An arginine in a loop of the target stands out in a site that is otherwise mostly helical and rich in valine, leucine and threonine. The target is a flavin reductase from Micromonospora coxensis, possibly just one domain of it, and the binder is a nanobody. Every structure and outcome here is a computed prediction, and none comes from a binding experiment.

Target sequence: MVSGHLPRRPSWACRGCAEPWPCPAYRRRLRPAQQPLAVVVLTTQAVDAIRDLAEPPERVLRRFLWFTPLTEADCLAVLRSTGHA

Starting nanobody: QVQLQESGGGLVQAGDSLRLSCAASGRTDDTLFMGWFRQAPGKEREFVAGILFFSGSTHYADFVKGRFTISRDNVKNTVYLQMNSLKPEDTAVYYCAAISSAKGSDDENYFDYWGQGTQVTVSS

Predicted structure:
């Protein structure tokens, strides 16, 4: 658990630092061993954030996942599952 | 409103294989992810493996790479964890967990549903 750095809905700002989630402190502390779980969590958060934010879905996905090893194919699959291409 | 039931745990010897099952029931339409965690005595619960439902992609903790395989039976709403080449270090309670798309959720814990766990014991 990363103390004090969690997203706040519906704004998706970090509760601890107010930066856009995933915040820089969260990203800096993410160790390689945590990446498989982090990818899962961030991807499901992105699905929720697409519903909450008035932004293009691909921009939301990029914001949440750009620093992860998720492939372009995985990102496209997320867009298709949410009704966005 | 999702219930998760694990099965398939037991006592095996090092080098053996075991298959865990997690059956989901209830309102499963919104499920985004199902997977497995484990917790050994005196240790924190740790991620093992999971599958994202919308893409079918599988995700594994580094410590289980190559030994465990996760799969899903789309007809039965069941996720399986095939555990090969088991080691005493794999001894733990294994928990099934799920994430669903929850409207308005203020989720400090992103895993909305948990099973009760199934014990896996690997003797040397």
């Amino acid at each position: 658990m990363v103390s004090g750095h969690l997203p706040r809905r519906p704004s998706w700002a970090c509760r601890g630092c107010a930066e856009p989630w995933p915040c820089p402190a969260y990203r800096r502390r993410l160790r390689p061993a945590q990446q498989p779980l982090a990818v899962v969590v961030l991807t499901t958060q992105a699905v929720d954030a697409i519903r909450d934010l008035a932004e293009p879905p691909e921009r939301v996905l990029r914001r949440f996942l750009w620093f992860t090893p998720l492939t372009e194919a995985d990102c496209l699959a997320v867009l298709r599952s949410t009704g966005h291409a | 409103q999702v219930q998760l039931q694990e099965s398939g745990g037991g006592l095996v010897q090092a080098g053996d294989s075991l298959r865990l099952s997690c059956a989901a029931s209830g309102r499963t339409d919104d499920t985004l992810f199902m997977g497995w965690f484990r917790q050994a005595p005196g240790k924190e619960r740790e991620f093992v493996a999971g599958i994202l439902f919308f893409s079918g992609s599988t995700h594994y903790a580094d410590f289980v790479k190559g030994r465990f395989t996760i799969s899903r039976d789309n007809v039965k709403n069941t996720v399986y964890l095939q555990m090969n080449s088991l080691k005493p270090e794999d001894t733990a309670v294994y928990y099934c967990a799920a994430i669903s798309s929850a409207k308005g959720s203020d989720d400090e814990n992103y895993f909305d549903y948990w099973g009760q766990g199934t014990q896996v014991t690997v003797s040397s």

Residues are numbered sequentially along each chain, not by an antibody scheme. All mutations are in the binder, and each mutant is built from and compared with the current lead, initially the starting nanobody.

## Serine at 110

Q: Tyr110, in CDR3, rests against the target's Val41 and Gln45. What happens on changing Tyr110 to Ser?

A: The mutant ranks far lower, and its position on the target becomes uncertain. Serine may be too small to fill the space left by the ring.

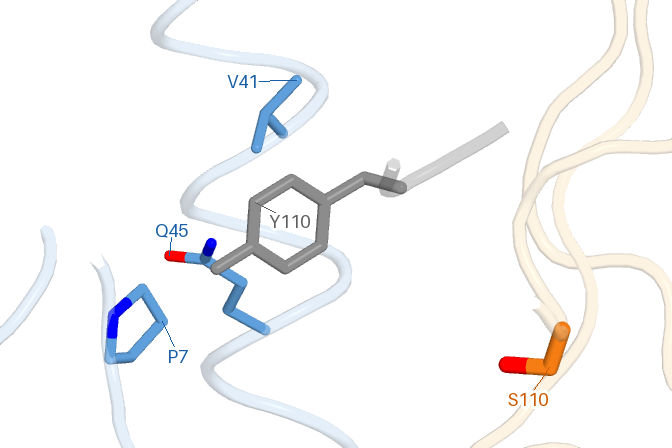
Tyr110 to Ser, overlaid on the earlier design's pose near Pro7, Val41 and Gln45, with the old side chain gray, the new one orange and target residues blue. These views use one predicted model apiece and draw its polar contacts as dashes; the text follows the consensus of the predictions, so the two can differ.

## Glutamate at 99

Q: Ile99, also in CDR3, lies against the target's Thr44. How does Ile99 to Glu fare?

A: It ranks far lower, with no reliable model of the complex. A carboxylate is costly to strip of water, and this largely nonpolar helix face probably offers little in return.

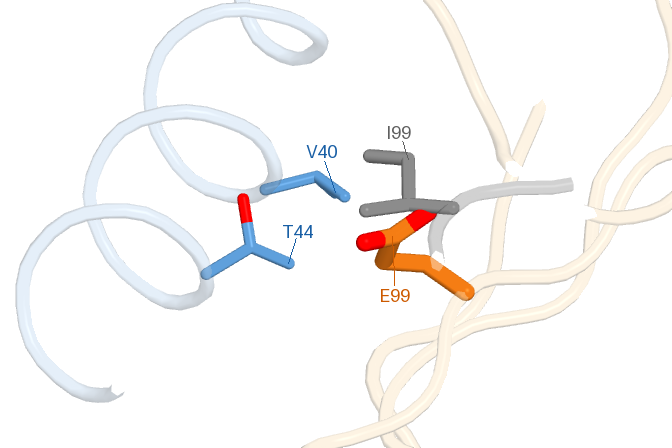
Ile99 to Glu, with the target's Val40 and Thr44.

## Histidine at 110

Q: What does Tyr110 to His do at the position that meets the target's Val41 and Gln45?

A: This mutant ranks higher and becomes the current lead. His110 makes no consistent contact with the target, and the binder's Asp106 loses its salt bridge to the target's Arg15, so the contacts do not explain the gain. A ring may support the CDR3 loop in a way serine cannot.

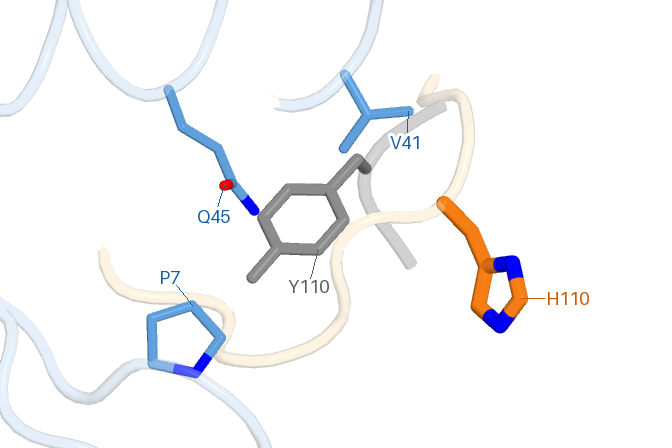
Tyr110 to His, beside the target's Pro7, Val41 and Gln45.

## Lysine at 108

Q: Glu108 in CDR3 only grazes the target's Leu6. What follows from Glu108 to Lys?

A: The ranking falls sharply, and the binder cannot be placed with confidence. The target's Leu6 lies in an arginine-rich stretch, which may repel the added positive charge.

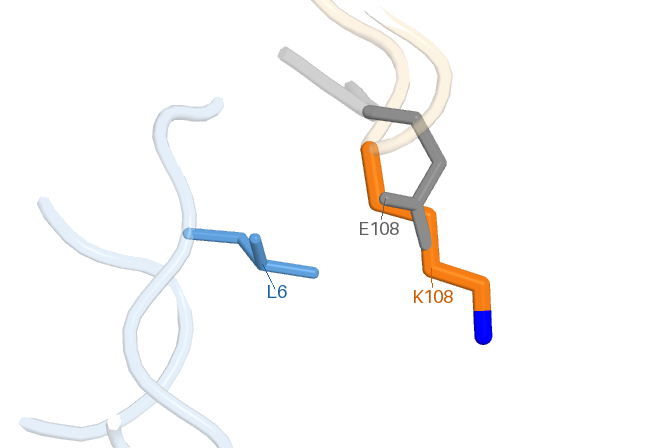
Glu108 to Lys, near the target's Leu6.

## Positions 101, 107 and 108

Q: In the current lead's CDR3, Ser101 brushes the target's Asp48 and Arg51, Asp107 forms a salt bridge with its Arg15, and Glu108 skims its Leu6. How do Ser101 to Tyr, Asp107 to Trp and Glu108 to Ala fare together?

A: They rank far lower and yield no dependable binding geometry. Removing acidic groups near target arginines could be responsible, as could crowding by the new rings, but the effects cannot be separated.

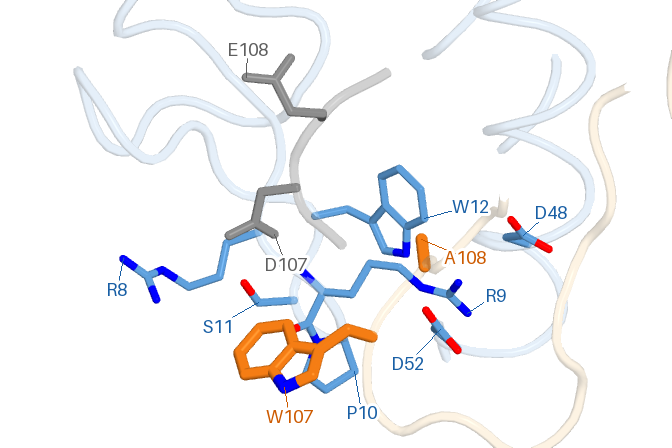
Asp107 to Trp and Glu108 to Ala, overlaid on the earlier design's pose near target residues including Arg8, Arg9, Trp12 and Asp48.

## Positions 31, 33 and 55

Q: In CDR1, Thr31 has no regular target contact and Phe33 leans on the target's Val40; in CDR2, Ser55 hydrogen-bonds to the target's Asp74. What comes of Thr31 to Ile, Phe33 to Ala and Ser55 to Ile?

A: The combination ranks higher, and all three mutations are carried forward. Ile31 stays clear of the target, Ala33 lightly meets its Val40 and Thr44, and Ile55 settles against its Asp74, Ala77 and Val78. The binder's His59 also gains contact with the target's Pro36, and Ile99 with its Val41. Broader nonpolar contact may help, though this mutant alone cannot credit any one mutation.

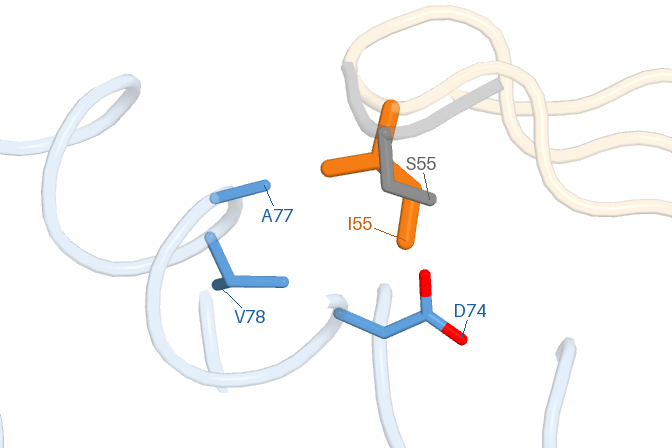
Ser55 to Ile, with the target's Asp74, Ala77 and Val78.

## Glutamate at 101

Q: Ser101 now makes slight contact with the target's Arg9, Asp48 and Arg51. Where does Ser101 to Glu rank?

A: Lower than the current lead. Glu101 lies against the target's Arg51 and forms a salt bridge with it, but also comes close to the target's Asp48. Repulsion between the like charges may outweigh the new ion pair.

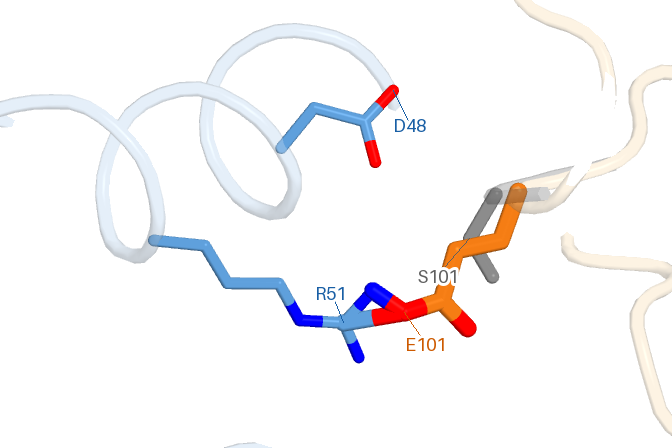
Ser101 to Glu, near the target's Asp48 and Arg51.

## Isoleucine at 52

Q: Leu52 in CDR2 sits against the target's Val40 and Thr43. What is the effect of Leu52 to Ile?

A: The ranking is essentially unchanged, and the current lead keeps leucine. Ile52 meets the same target residues, suggesting that either shape of this hydrophobic side chain fits.

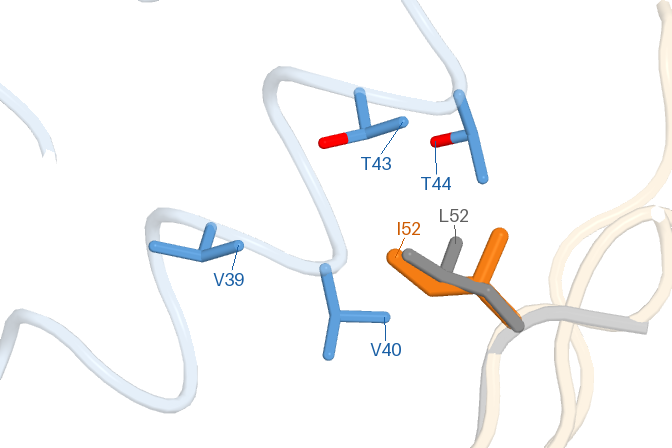
Leu52 to Ile, with the target's Val39, Val40, Thr43 and Thr44.

## Leucine at 99

Q: Ile99 contacts the target's Val41 and Thr44. How does Ile99 to Leu compare?

A: It ranks lower. Leu99 keeps those partners and adds the target's Val40, so lost contact is not the explanation. Isoleucine branches closer to the backbone than leucine or glutamate, which may suit this spot better.

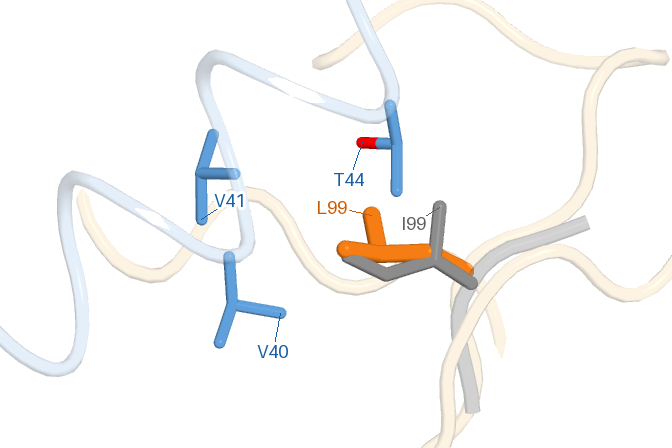
Ile99 to Leu, with the target's Val40, Val41 and Thr44.

## Valine at 55

Q: Ile55 covers the target's Asp74, Ala77 and Val78. What results from Ile55 to Val?

A: The mutant ranks below the current lead. Val55 still meets the target's Ala77 and Val78 but no longer reaches Asp74. One carbon shorter, it probably covers this helix less completely.

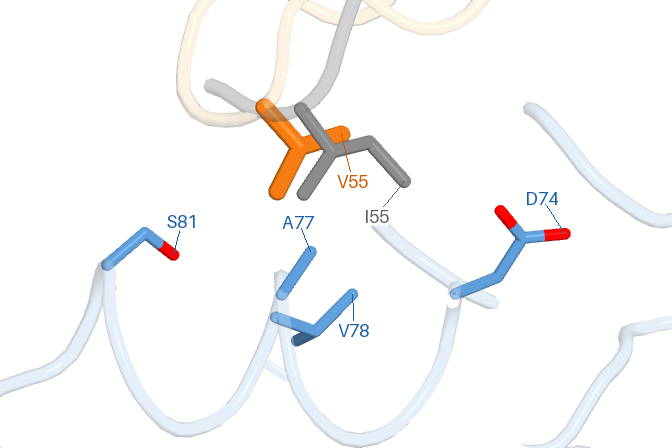
Ile55 to Val, beside the target's Asp74, Ala77, Val78 and Ser81.

## Histidine at 32

Q: Leu32 in CDR1 presses against the target's Thr44. How does Leu32 to His turn out?

A: It ranks higher and takes over as the current lead. His32 keeps the same partner, while the binder's Phe54 gains contact with the target's Thr44 and Thr82 and a backbone hydrogen bond to its Ser81. The benefit may therefore be indirect, with histidine letting CDR2 seat more closely.

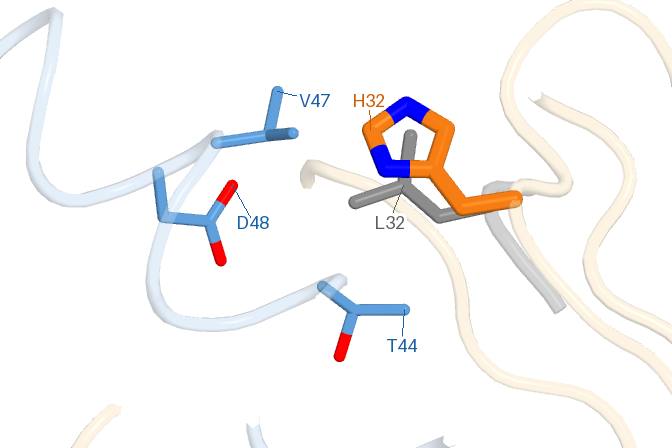
Leu32 to His, near the target's Thr44, Val47 and Asp48.

## Arginine at 54

Q: Phe54 in CDR2 lies among the target's Thr43, Thr44, Val47, Val78 and Thr82, with its backbone hydrogen-bonded to Ser81. What does Phe54 to Arg do?

A: The mutant ranks far lower. Arg54 holds only the target's Ser81, resting on it and hydrogen-bonding to its backbone, although the binder's His32 picks up the target's Val47. A flexible, charged chain seems a poor replacement for a flat ring among these methyl-bearing residues.

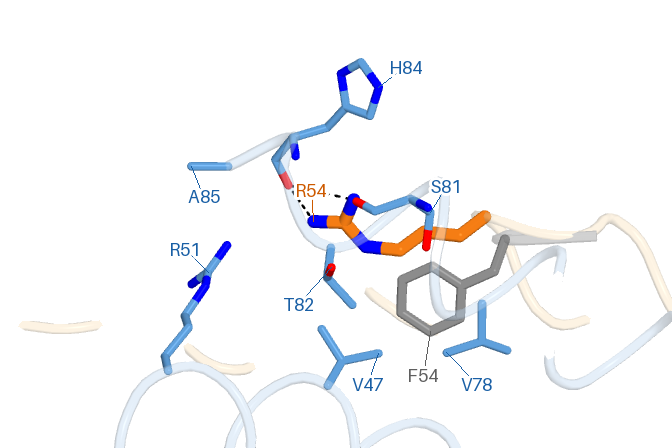
Phe54 to Arg, with target residues including Val47, Val78, Ser81 and Thr82.

## Positions 54, 103 and 106

Q: Phe54 spans the target helices bearing Thr43 and Val78. In CDR3, Lys103 has no lasting target contact, and Asp106 is again paired with the target's Arg15. How do Phe54 to Leu, Lys103 to Arg and Asp106 to Glu fare?

A: Together they rank lower. Leu54 contacts just the target's Val47 and Ser81, Arg103 grazes its Arg9, and Glu106 brushes its Arg15 without a salt bridge. The binder's His110 gains a hydrogen bond to the target's Gln45. Either the missing ring or the missing ion pair could account for the drop.

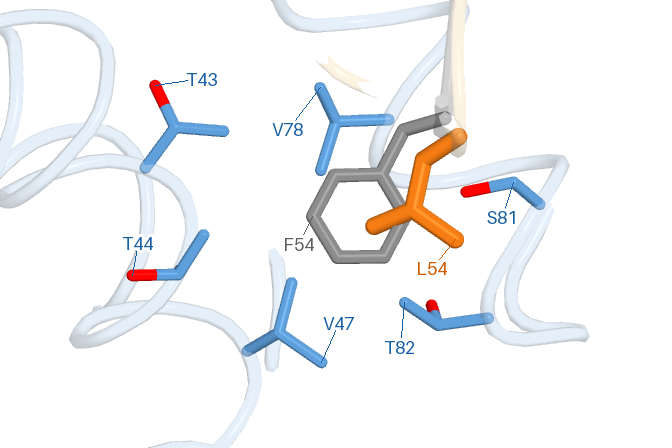
Phe54 to Leu, with target residues including Thr43, Val47, Val78 and Ser81.

## Serine at 55

Q: In the current lead, Ile55 rests on the target's Ala77 and Val78. What happens with Ile55 to Ser, the starting residue?

A: This design ranks far lower. Ser55 only skims the target's Asp74 and Ala77, and the binder's Phe54 loses its hydrogen bond to the target's Ser81 and its contact with Thr82. The binder's Ser57 does gain a hydrogen bond to the target's Asp74. Taken with the valine mutant, this isolates the value of Ile55, whose nonpolar bulk probably also steadies its neighbour.

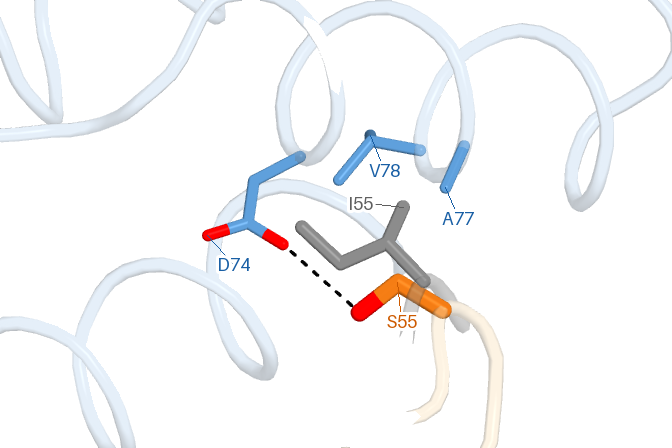
Ile55 to Ser, with the target's Asp74, Ala77 and Val78.

## Positions 54, 105 and 109

Q: Phe54 nestles between the target's helices, while in CDR3 Ser105 has no consistent partner and Asn109 lightly meets the target's Val41. What comes of Phe54 to Leu, Ser105 to Tyr and Asn109 to Ser?

A: The result ranks lower. Leu54 keeps the backbone hydrogen bond but lies against only the target's Val47 and Ser81, and Ser109 drops out of contact. Tyr105 spreads over the target's Pro7, Arg9, Trp12, Gln45 and Asp48, hydrogen-bonding to the last. Both mutants containing Leu54 fall behind, which points to the lost ring, though neither isolates it.

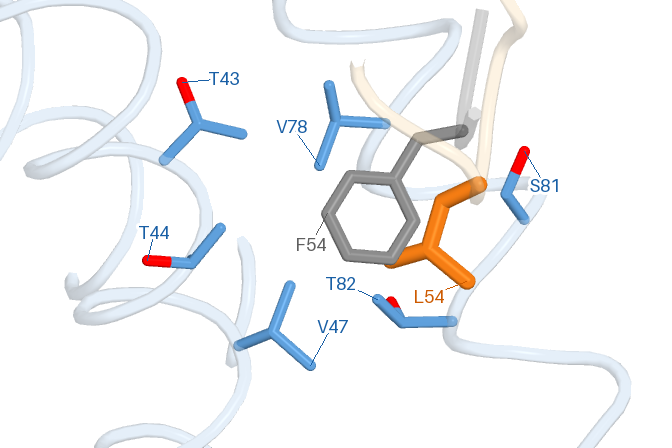
Phe54 to Leu in this combination, near target residues including Thr44, Val47, Ser81 and Thr82.

## Positions 105, 108 and 111

Q: In CDR3, Ser105 stays off the target, Glu108 grazes the target's Leu6, and Phe111 leans on its Leu37. How do Ser105 to Glu, Glu108 to Ser and Phe111 to Ile compare?

A: The mutant ranks about level with the current lead and is not adopted. Glu105 brushes the target's Arg9, Ser108 skims its Leu6, Pro7 and Gln45, and Ile111 makes no lasting contact. These positions may be tolerant, or gains and losses may cancel; notably, the loop's net charge is preserved.

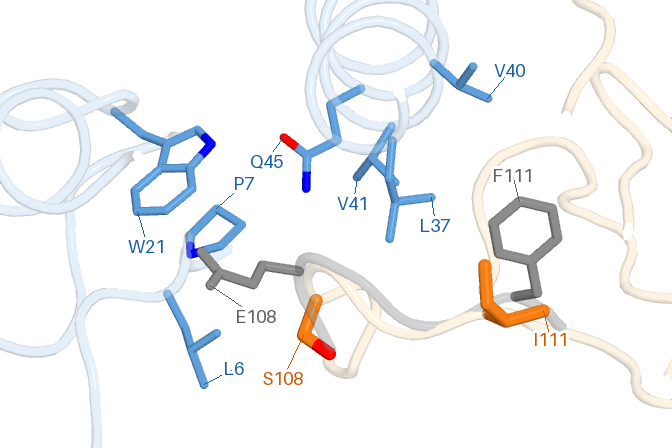
Glu108 to Ser and Phe111 to Ile, near target residues including Leu6, Pro7, Leu37 and Gln45.

## Threonine at 52

Q: Leu52 meets the target's Val40 and Thr43. What is the result of Leu52 to Thr?

A: It ranks far lower. Thr52 reaches only the target's Val40, and the binder's Phe54 loses contact with the target's Val78 and Thr82 along with its hydrogen bond to Ser81. The binder's His32 gains a hydrogen bond to the target's Asp48. Since isoleucine is tolerated, the likely problem is threonine's smaller size and polarity rather than its branching.

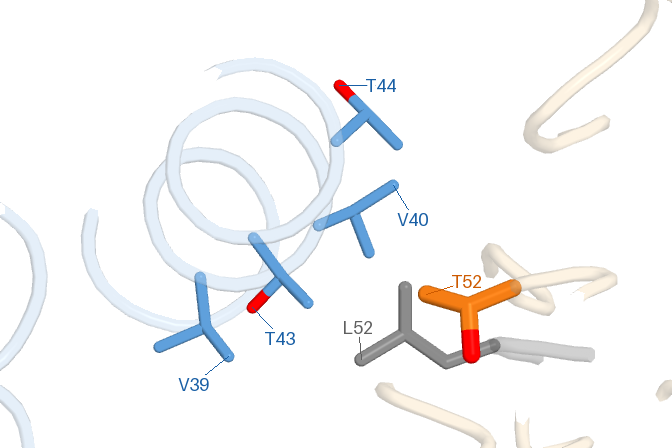
Leu52 to Thr, with the target's Val39, Val40, Thr43 and Thr44.

## The best design and what the target favors

The best design carries Thr31 to Ile, Leu32 to His, Phe33 to Ala, Ser55 to Ile and Tyr110 to His. It ranks far higher than the starting nanobody, and its interface is predicted with confidence.

Final sequence: QVQLQESGGGLVQAGDSLRLSCAASGRTDDIHAMGWFRQAPGKEREFVAGILFFIGSTHYADFVKGRFTISRDNVKNTVYLQMNSLKPEDTAVYYCAAISSAKGSDDENHFDYWGQGTQVTVSS

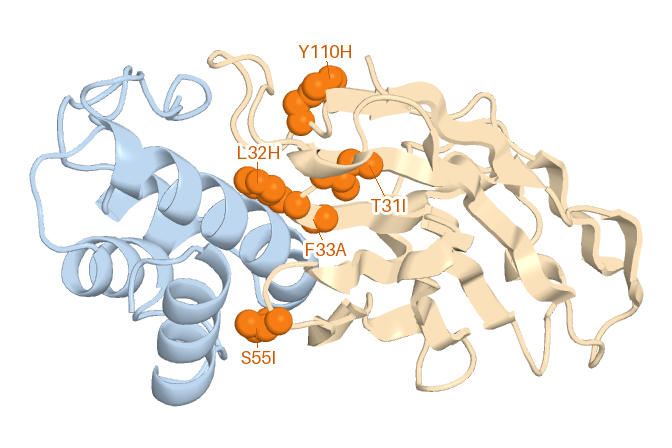
The final complex, with the target pale blue, the binder pale orange and side chains that differ from the start as orange spheres.

The predictions favor a mostly nonpolar surface laid across the target's helices. In CDR2, that means leucine or isoleucine at 52 against the target's Val40 and Thr43, phenylalanine at 54 reaching from its Thr43 and Val47 to Val78 and Thr82, and isoleucine at 55 over its Ala77 and Val78. Isoleucine at binder position 99 and histidine at 32 suit the area around the target's Thr44. Histidine is also preferred at 110, for reasons the contacts leave open.

The binder's framework residues Phe37 and Phe47 cover the target's Leu37, joined by Phe111, while His59 meets the target's Pro36, Val39 and Val40. At the edge, the binder's Asp106 pairs with the target's Arg15.

The predictions disfavor small polar side chains at binder positions 52, 55 and 110, arginine at 54, glutamate at 99 or 101, and lysine at 108. A new hydrogen bond or salt bridge is not enough by itself, especially when it comes with a like charge nearby or a looser fit on the helices.